# Side-chain preferences at the interface of a minibinder and a response regulator receiver protein

The surface that the binder covers lies in the C-terminal half of a response regulator receiver protein from Halobacteria. It is made of helices flanking a short stretch of strand, together with neighbouring loops and a proline-rich tail. Aromatic and aliphatic side chains occupy much of it, with charged residues scattered among them.

Target sequence: MNDHTPDEPVDVLLIEDNPGDVRLTQEAFRATESDISFRVISDGKDAAMYFRQPEDAEPCPDLVLLDLNLPRKDGLAVLEVLEEELDYPPPVLVLSSSSAEEDITASYASAANAYLTKPDAMPEFTSMAEAIERFWIDAAQQPPAPA

The starting design is a three-helix minibinder of 66 residues: SWSEADWREYYEGPRRNNEAVAEAVRSGLSLLEAIERQIAEMERRGPDSPARRYLLAERELALEFQ

The predicted pose of the binder on its target:
């Protein structure tokens, strides 16, 4: 049974400070067939504050794409906020140019649900978006409505 | 309809899996090996669950992008 409702856009929050990577990611997801509502926060401290404000007007995203390589190690700080401040954090897919064991371990010890090598060219960004759509967005589940 | 226990498992199951994956990677397994070990562990414990489905998705992403 498909737990995702195909009529509602999947709300994806991208946390990424590199404007080129933001553009490539957005374009890659636009090429997919999924109905995706895409939001961007480009500063790690702003992202952390976004999750600390329960009175915010913005709804919690269905999926977070987080560039771990934000300045001042803010990517890990965002993961920590997600784990500590939310009872039910959204799934988080970490993008990183690093394959260091410490970064993988720290990400998964916090809130990360996947750790991906960040692409460096458009064809790879397109492949990444398609894989996320196929394996995560289509498989991402909302709880069933109460009876 | 979901009970409170079903809702807790929906959110806490993936967290427990993530902690197990982190420990396995720290002990020397590759990310893919850690994920596959945790999938096998979940299969021994019972039926399909959201936490298992998330691990399957994590495996597919790791195969393509690790």
């Amino acid at each position: 049974m498909n737990d995702h409702t195909p009529d509602e856009p999947v709300d994806v929050l991208l946390i990424e400070d590199n404007p080129g990577d933001v553009r490539l990611t957005q374009e890659a997801f636009r090429a997919t067939e999924s109905d995706i509502s895409f939001r961007v926060i480009s500063d790690g401290k702003d992202a952390a504050m976004y999750f600390r404000q329960p009175e915010d007007a913005e709804p919690c995203p269905d999926l977070v794409l987080l560039d771990l390589n934000l300045p001042r190690k803010d990517g890990l700080a965002v993961l920590e906020v997600l784990e500590e401040e939310l009872d039910y954090p959204p799934p988080v897919l970490v993008l990183s140019s690093s394959s260091a064991e410490e970064d993988i371990t720290a990400s998964y010890a916090s809130a990360a649900n996947a750790y991906l090598t960040k692409p460096d060219a458009m064809p790879e960004f397109t492949s990444m978006a398609e894989a996320i759509e196929r394996f995560w967005i289509d498989a991402a589940q909302q709880p069933p409505a109460p009876a | 309809s979901w009970s409170e226990a079903d809702w807790r498992e929906y959110y806490e199951g993936p967290r427990r899996n993530n902690e197990a994956v982190a420990e396995a990677v720290r002990s020397g397994l590759s990310l893919l090996e850690a994920i596959e070990r945790q999938i096998a562990e979940m299969e021994r414990r019972g039926p399909d669950s959201p936490a298992r489905r998330y691990l399957l998705a994590e495996r597919e992403l790791a195969l393509e992008f690790q």

All structures described here are computed rather than measured, as is every gain, loss or absence of change in binding. Each variant is made from the best design so far, called the parent, and is compared with it. Mutations always refer to the binder, and residues numbered above 66 belong to the target.

In the starting model, the binder's first helix runs from the target's tail at P143, past Y88 and E83, to Y108. The second helix contributes L31, which rests on target I104 and Y108. The third lies along the target helix that carries M128, A131, F135 and W136.

## The target's helical face

Variant V25A+A57V is predicted to be affinity-lowering. In the parent, V25 of the first helix touches target I104, and A57 of the third sits against target F135 and W136. The variant cannot be placed reliably on the target, so its contacts are unknown. Alanine may leave a gap at position 25, or the branched valine may crowd the aromatic rings at 57, but the two effects cannot be separated.

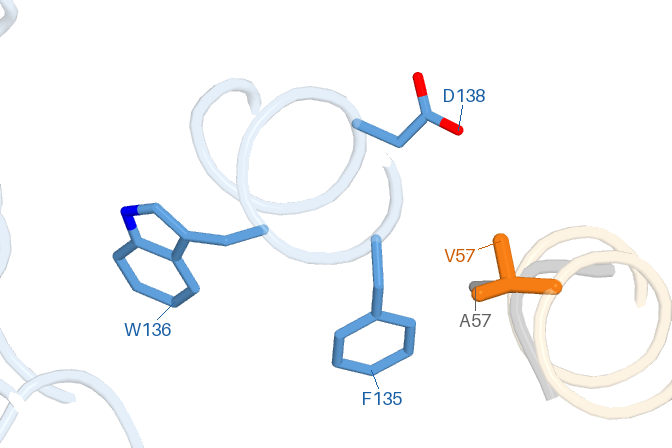
A57V beside target F135 and W136, with the old side chain in gray, the new one in orange and target residues in blue. These views use one predicted model apiece and draw its polar contacts as dashes; a bond that most other predictions lack is treated as absent in the text.

For Y11E+F65T, the computed outcome is a binder likely looser than the parent. Y11, in the first helix, lies against target Y88. F65, at the end of the third, covers target L116, S127, M128 and A131, while its backbone hydrogen-bonds to T117. Replacing both rings with polar side chains plausibly costs nonpolar contact at two separate sites, although no dependable model of the complex emerges to show it.

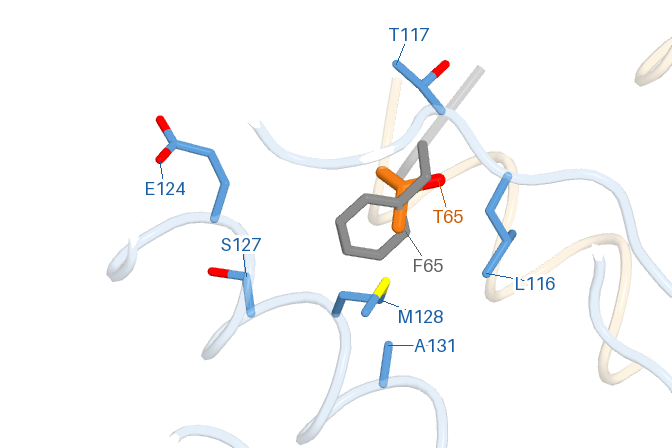
F65T with target L116, T117, S127, M128 and A131.

Evaluated alone, F65A is predicted to hurt binding. A methyl group cannot span the patch between target L116 and M128 as the phenyl ring does, and the binding mode again becomes uncertain. Alanine retains the backbone groups that bond to target T117, so the missing ring is the likelier cause.

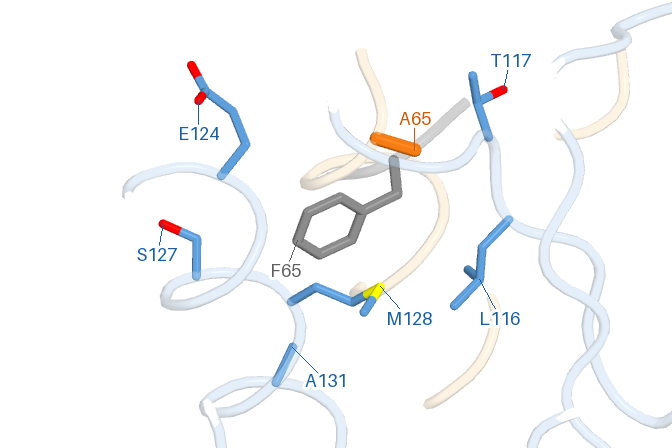
F65A with target L116, T117, M128 and A131.

The binder with E58D+E60A is a stronger predicted hit than the parent. Both positions are in the third helix. The shorter D58 keeps the hydrogen bond to target Y108, and lies against Y108 and A114 where glutamate touched N113 and W136. A60 still meets target F135, and the binder's L61 gains contact with W136. A shorter acid may let the helix settle closer, though neither mutation is tested alone. Both are carried forward.

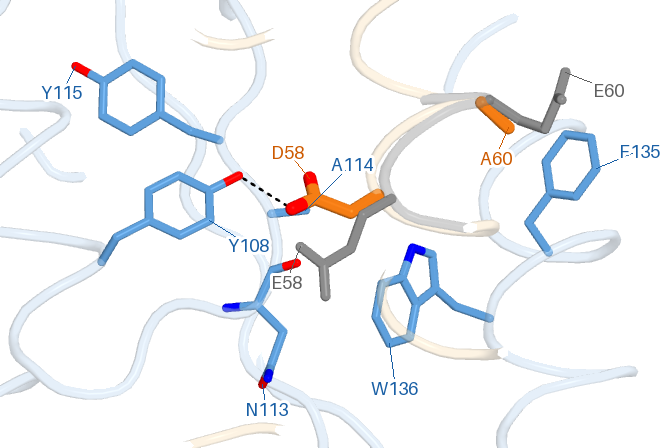
E58D+E60A with target Y108, N113, A114, F135 and W136.

## The target's Y88 loop and the rim at F135

Variant Y10D+Y11E+G28R is modelled as strongly affinity-lowering. In the new parent, Y11 rests on target Y88 and P89, while Y10 only grazes Q142 and the loop residue G28 only grazes E101. The variant has no trustworthy placement. Two new carboxylates near a target loop that carries D87 could be repelled, adding to the loss of two rings, but the arginine may also disturb a binder loop that relies on the flexibility of glycine.

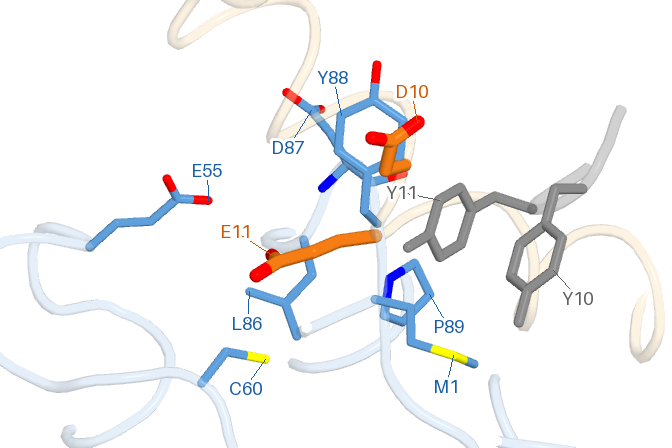
Y10D+Y11E laid onto the parent's pose, with target L86, D87, Y88 and P89.

With A57R, the binder is expected to be looser than the parent. Arginine keeps alanine's contacts with target F135 and W136 and adds a hydrogen bond to the F135 backbone. Elsewhere, Y54 loses target P91, D58 no longer lies against Y108, and contact with T105 passes from R26 to V25. The long side chain seems to obtain its hydrogen bond at the expense of its neighbours' fit.

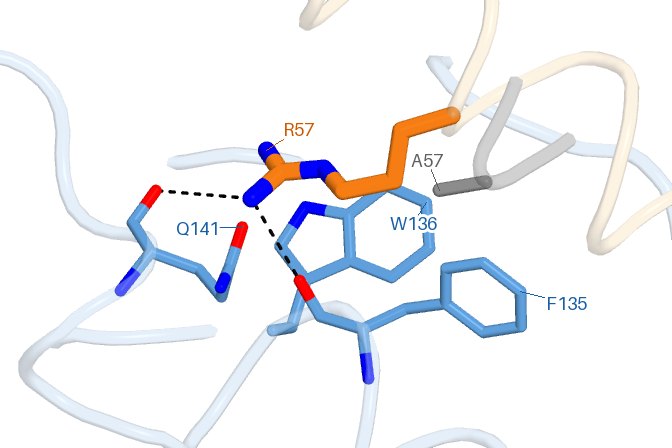
A57R with target F135, W136 and Q141.

Y11K, when evaluated, neither helps nor hurts predicted binding. Lysine gives up tyrosine's contact with target P89, stays against Y88 and forms a salt bridge with D87. Nearby, Y10 reaches target Y88 and R15 bonds to the backbone of E83. Position 11 therefore does not need a ring, perhaps because the charge pairing offsets its loss. The mutation is not kept.

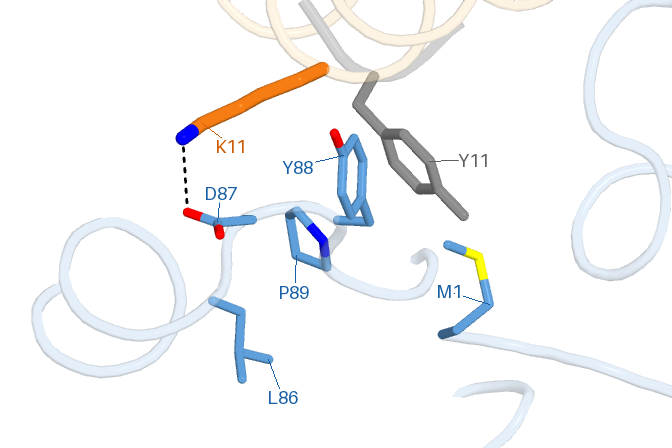
Y11K with target D87, Y88 and P89.

The binder carrying Y11R+A60E is computed to be a stronger hit than the parent. R11 lies along target D87 and Y88 in place of Y88 and P89, without a modelled salt bridge. Position 60 returns to its original glutamate and still touches target F135. Y10 gains target Y88, and R15 and N18 bond to the backbones of E83 and Y108 respectively, while A22, V25 and R26 lose contacts farther along the first helix. Arginine plausibly suits the acidic loop, but the restored glutamate may share the credit. This variant becomes the parent.

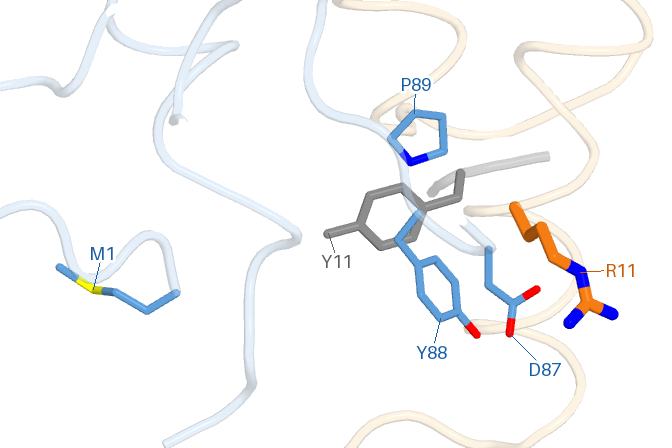
Y11R with target D87, Y88 and P89.

## The surface around target N113 and W136

Variant Y10H+D58K is predicted to be sharply affinity-lowering. In the parent, Y10 touches target Y88 and P143, and D58 hydrogen-bonds to Y108 while lying against N113 and A114. No reliable complex is obtained for the variant. Lysine is longer than aspartate and cannot accept a hydrogen bond from the tyrosine hydroxyl, which offers one explanation, and the smaller ring at position 10 offers another.

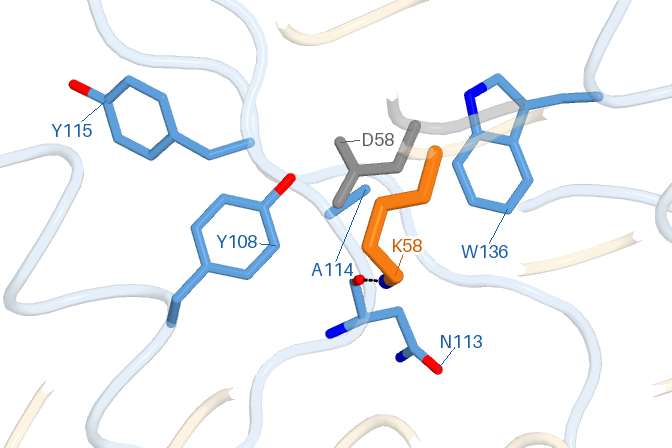
D58K with target Y108, N113, A114 and W136.

For Y54W, the prediction is a binder likely tighter than the parent. Tryptophan covers the same target residues as tyrosine at this third-helix position, namely P91, N113, W136 and A139, and adds a hydrogen bond to the A139 backbone. Y10 also gains a bond to the backbone of target P89, while N18 loses one to S110. The improvement belongs to this single mutation, probably because the indole fills the site more completely while still offering a hydrogen-bond donor. W54 is carried forward.

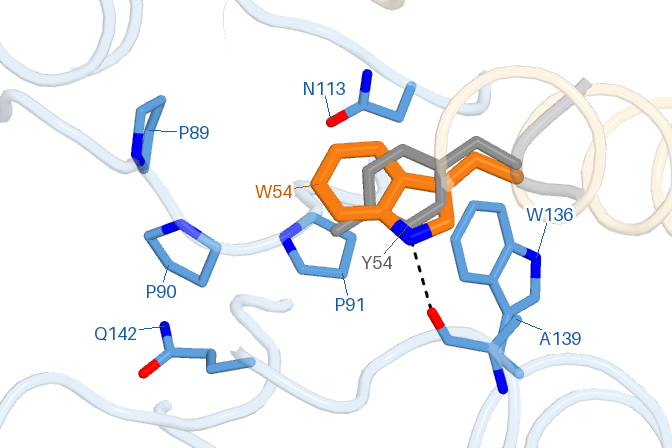
Y54W with target P91, N113, W136 and A139.

Evaluation of S1G+A57R indicates that it greatly hurts predicted binding. The binder's first residue has no persistent contact with the target as either serine or glycine. R57 stays on target F135 and W136, extends to A139 and bonds to the backbones of F135 and A139. N18 regains its bond to target S110, and Y10 loses its bond to P89. These contacts do not account for so large a decline.

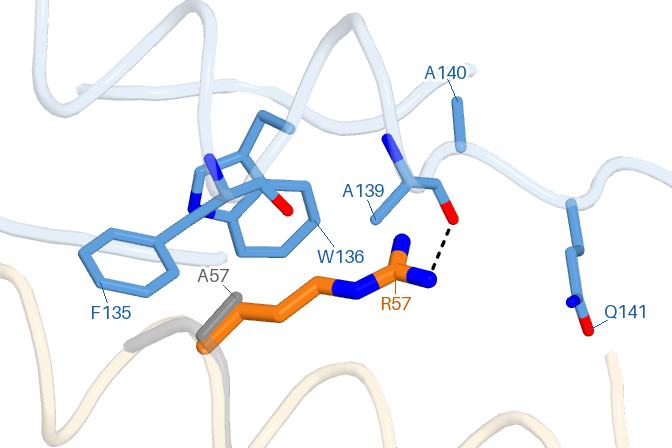
A57R with target F135, W136, A139 and A140.

The binder with L61Y+F65Y is a weaker predicted hit than the parent. Y61 keeps leucine's contacts with target L116 and A131 but loses W136. Y65 retains only target A131, leaving L116, S127 and M128. The binder's Q66 gains a bond to the backbone of target Y115, while L31 and D58 lose contacts. Added bulk and hydroxyl groups appear to fit poorly on this largely nonpolar patch, although either mutation could dominate.

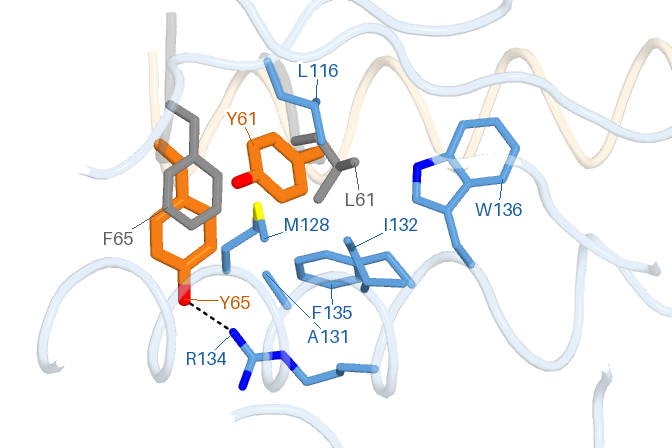
L61Y+F65Y with target L116, M128, A131 and W136.

Variant A57R+D58F+F65L is computed to be strongly affinity-lowering. F58 loses the hydrogen bond to target Y108 and lies on A114 and Y115, L65 reaches only L116 and M128, and R57 bonds to the F135 backbone while resting on W136 and A139. The whole binder shifts, and the first helix loses contacts with target E83, D87 and Y88. Changes in the third helix can thus reach the other side of the interface, though the blame cannot be divided among them here.

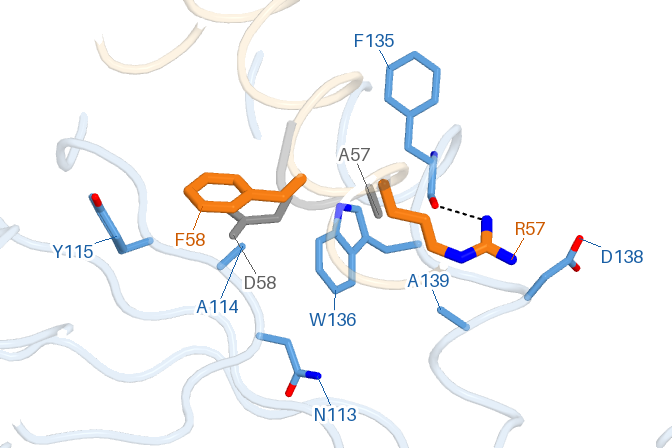
A57R+D58F with target A114, Y115, F135, W136 and A139.

With D58F alone, the binder is expected to be far looser than the parent. The ring finds hydrophobic partners in target L93 and W136 and keeps N113 and A114, but the hydrogen bond to Y108 disappears. N18 also loses its bond to the backbone of target Y108, and Y10 its bond to P89. Nonpolar contact is apparently a poor substitute for a compact acceptor here, and this mutation could by itself explain a loss as large as that of the triple variant.

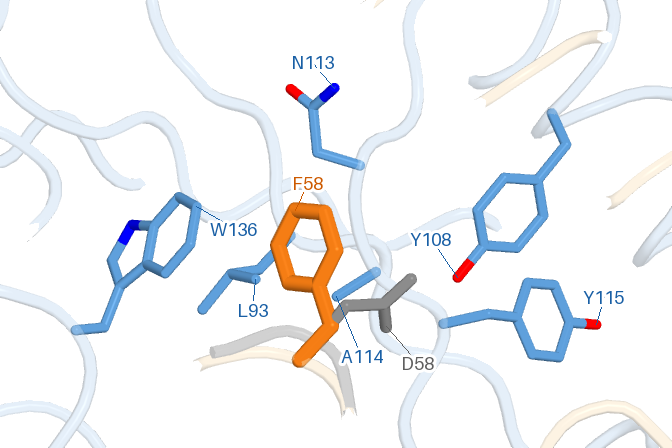
D58F with target L93, Y108, N113, A114 and W136.

A57R, evaluated alone on the parent that contains W54, hurts predicted binding. Arginine again adds bonds to the backbones of target F135 and A139, which alanine lacks, and Y10 again loses its bond to P89. The mutation is now unfavourable on two parents, suggesting that a small residue lets the helix seat better. The decline is milder than with S1G+A57R, which hints at a cost of S1G that no contact explains.

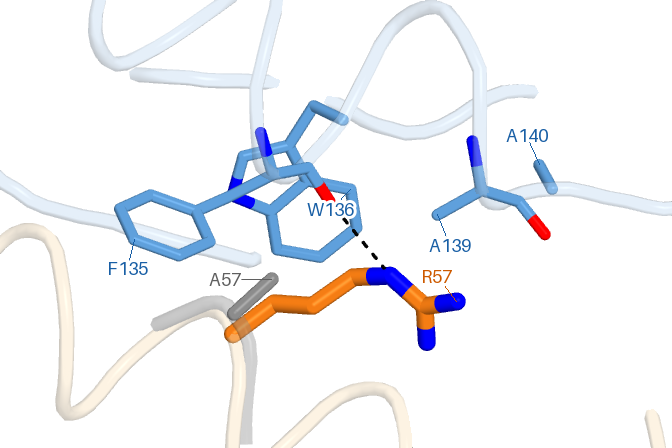
A57R beside target F135, W136 and A139.

The binder combining A57R+D58F is modelled as a much weaker hit than the parent. It lacks both the small side chain against target F135 and W136 and the acceptor for Y108, and its position on the target is unresolved. Each mutation is unfavourable alone, and neither rescues the other.

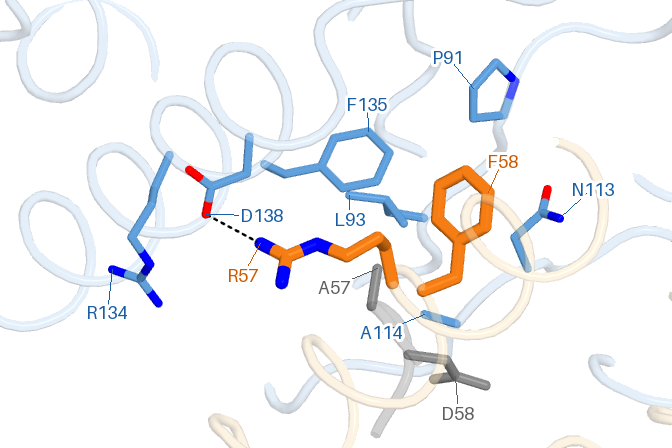
A57R+D58F with target L93, N113, A114 and F135.

## The target's tail and the edges of the site

Variant W7Y+V21L+A62E is predicted to be affinity-enhancing. In the first helix, Y7 keeps tryptophan's contacts with target Y88 and P143, extends to P144 and P146, and hydrogen-bonds to the backbones of P144 and A145. L21 rests on target Y108 as valine did, and E62 in the third helix just brushes Y115, where alanine made no lasting contact. A22 moves from target Y108 to T105, V25 leaves I104, and D58 loses its packing against Y108 but keeps the hydrogen bond.

Tyrosine suits a proline-rich tail, since its ring can lie against the prolines while its hydroxyl engages exposed backbone. That is the most visible change, but no variant isolates it. All three mutations are carried forward.

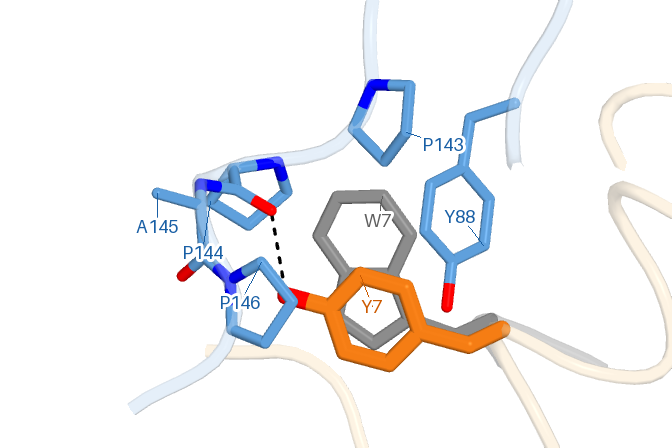
W7Y with target Y88, P143, P144, A145 and P146.

For R15H+R26T, the computed outcome is a binder likely far looser than the parent. R15, in the first helix, forms a salt bridge with target E83 and bonds to its backbone, whereas R26 hardly reaches T105. The variant yields no credible binding mode. Histidine is shorter than arginine and mostly uncharged, so loss of the E83 pairing is the natural suspect, although threonine at 26 could also weaken the helix.

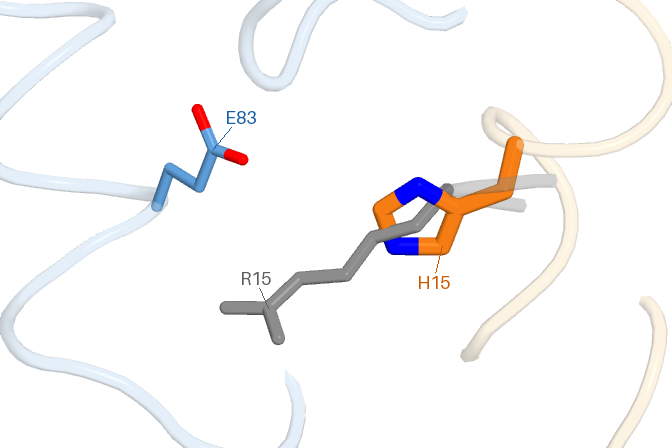
R15H with target E83.

E60S is evaluated as a single mutation and severely hurts predicted binding. The parent's E60 lies against target F135, while the serine variant cannot be positioned with any certainty. Alanine was accommodated here in an earlier parent, so lost charge or length is an incomplete explanation. Serine's polarity and lower helix propensity may matter, but the contacts do not settle the question.

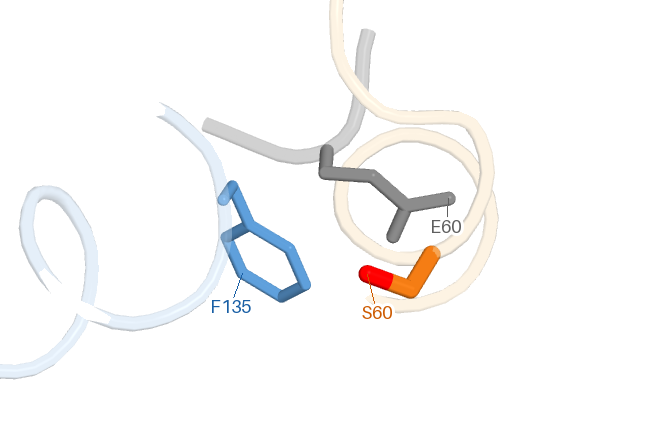
E60S laid onto the parent's pose, beside target F135.

## The interface as a whole

The best design carries W7Y+Y11R+V21L+Y54W+E58D+A62E relative to the start. It is predicted to bind far better than the starting design, and its interface is modelled with confidence.

Final sequence: SWSEADYREYREGPRRNNEALAEAVRSGLSLLEAIERQIAEMERRGPDSPARRWLLADRELELEFQ

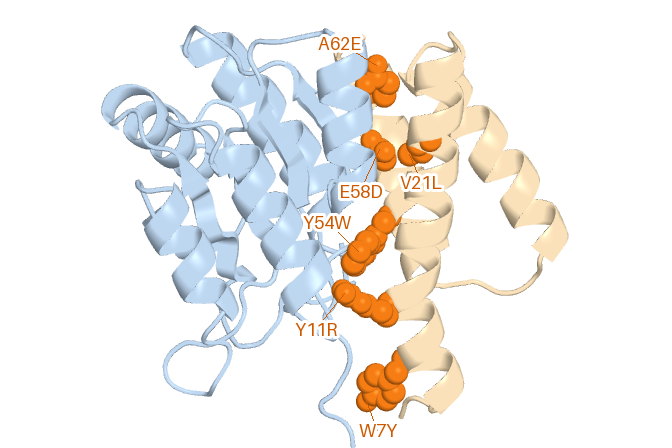
The final complex, with the target in pale blue, the binder in pale orange and side chains that differ from the start as orange spheres.

In the binder's first helix, the predictions favour aromatic residues at 7 and 10 against target Y88 and the proline-rich tail, with tyrosine able to bond to the target backbone. They favour arginine at 15 opposite target E83. Position 11, beside target D87, accommodates tyrosine, lysine or arginine, with arginine in the best design. N18, L21 and the second helix's L31 gather around target Y108. Acids at 10 and 11 and histidine at 15 appear only in variants predicted to bind less well, although always alongside other mutations.

The evidence is most direct in the third helix. There the predictions favour tryptophan at 54 among target P91, W136 and A139, alanine at 57, and a short acid at 58 that hydrogen-bonds to Y108. They also favour glutamate at 60 against target F135, with alanine apparently tolerated, and leucine at 61 and phenylalanine at 65 on the nonpolar patch around A131. E64 pairs with target R134 but is never varied. The changes to avoid are arginine at 57, a large side chain that cannot accept a hydrogen bond at 58, serine at 60, and a small or polar residue at 65. On this surface, extra modelled contacts do not make up for a side chain that unsettles the rest of the interface.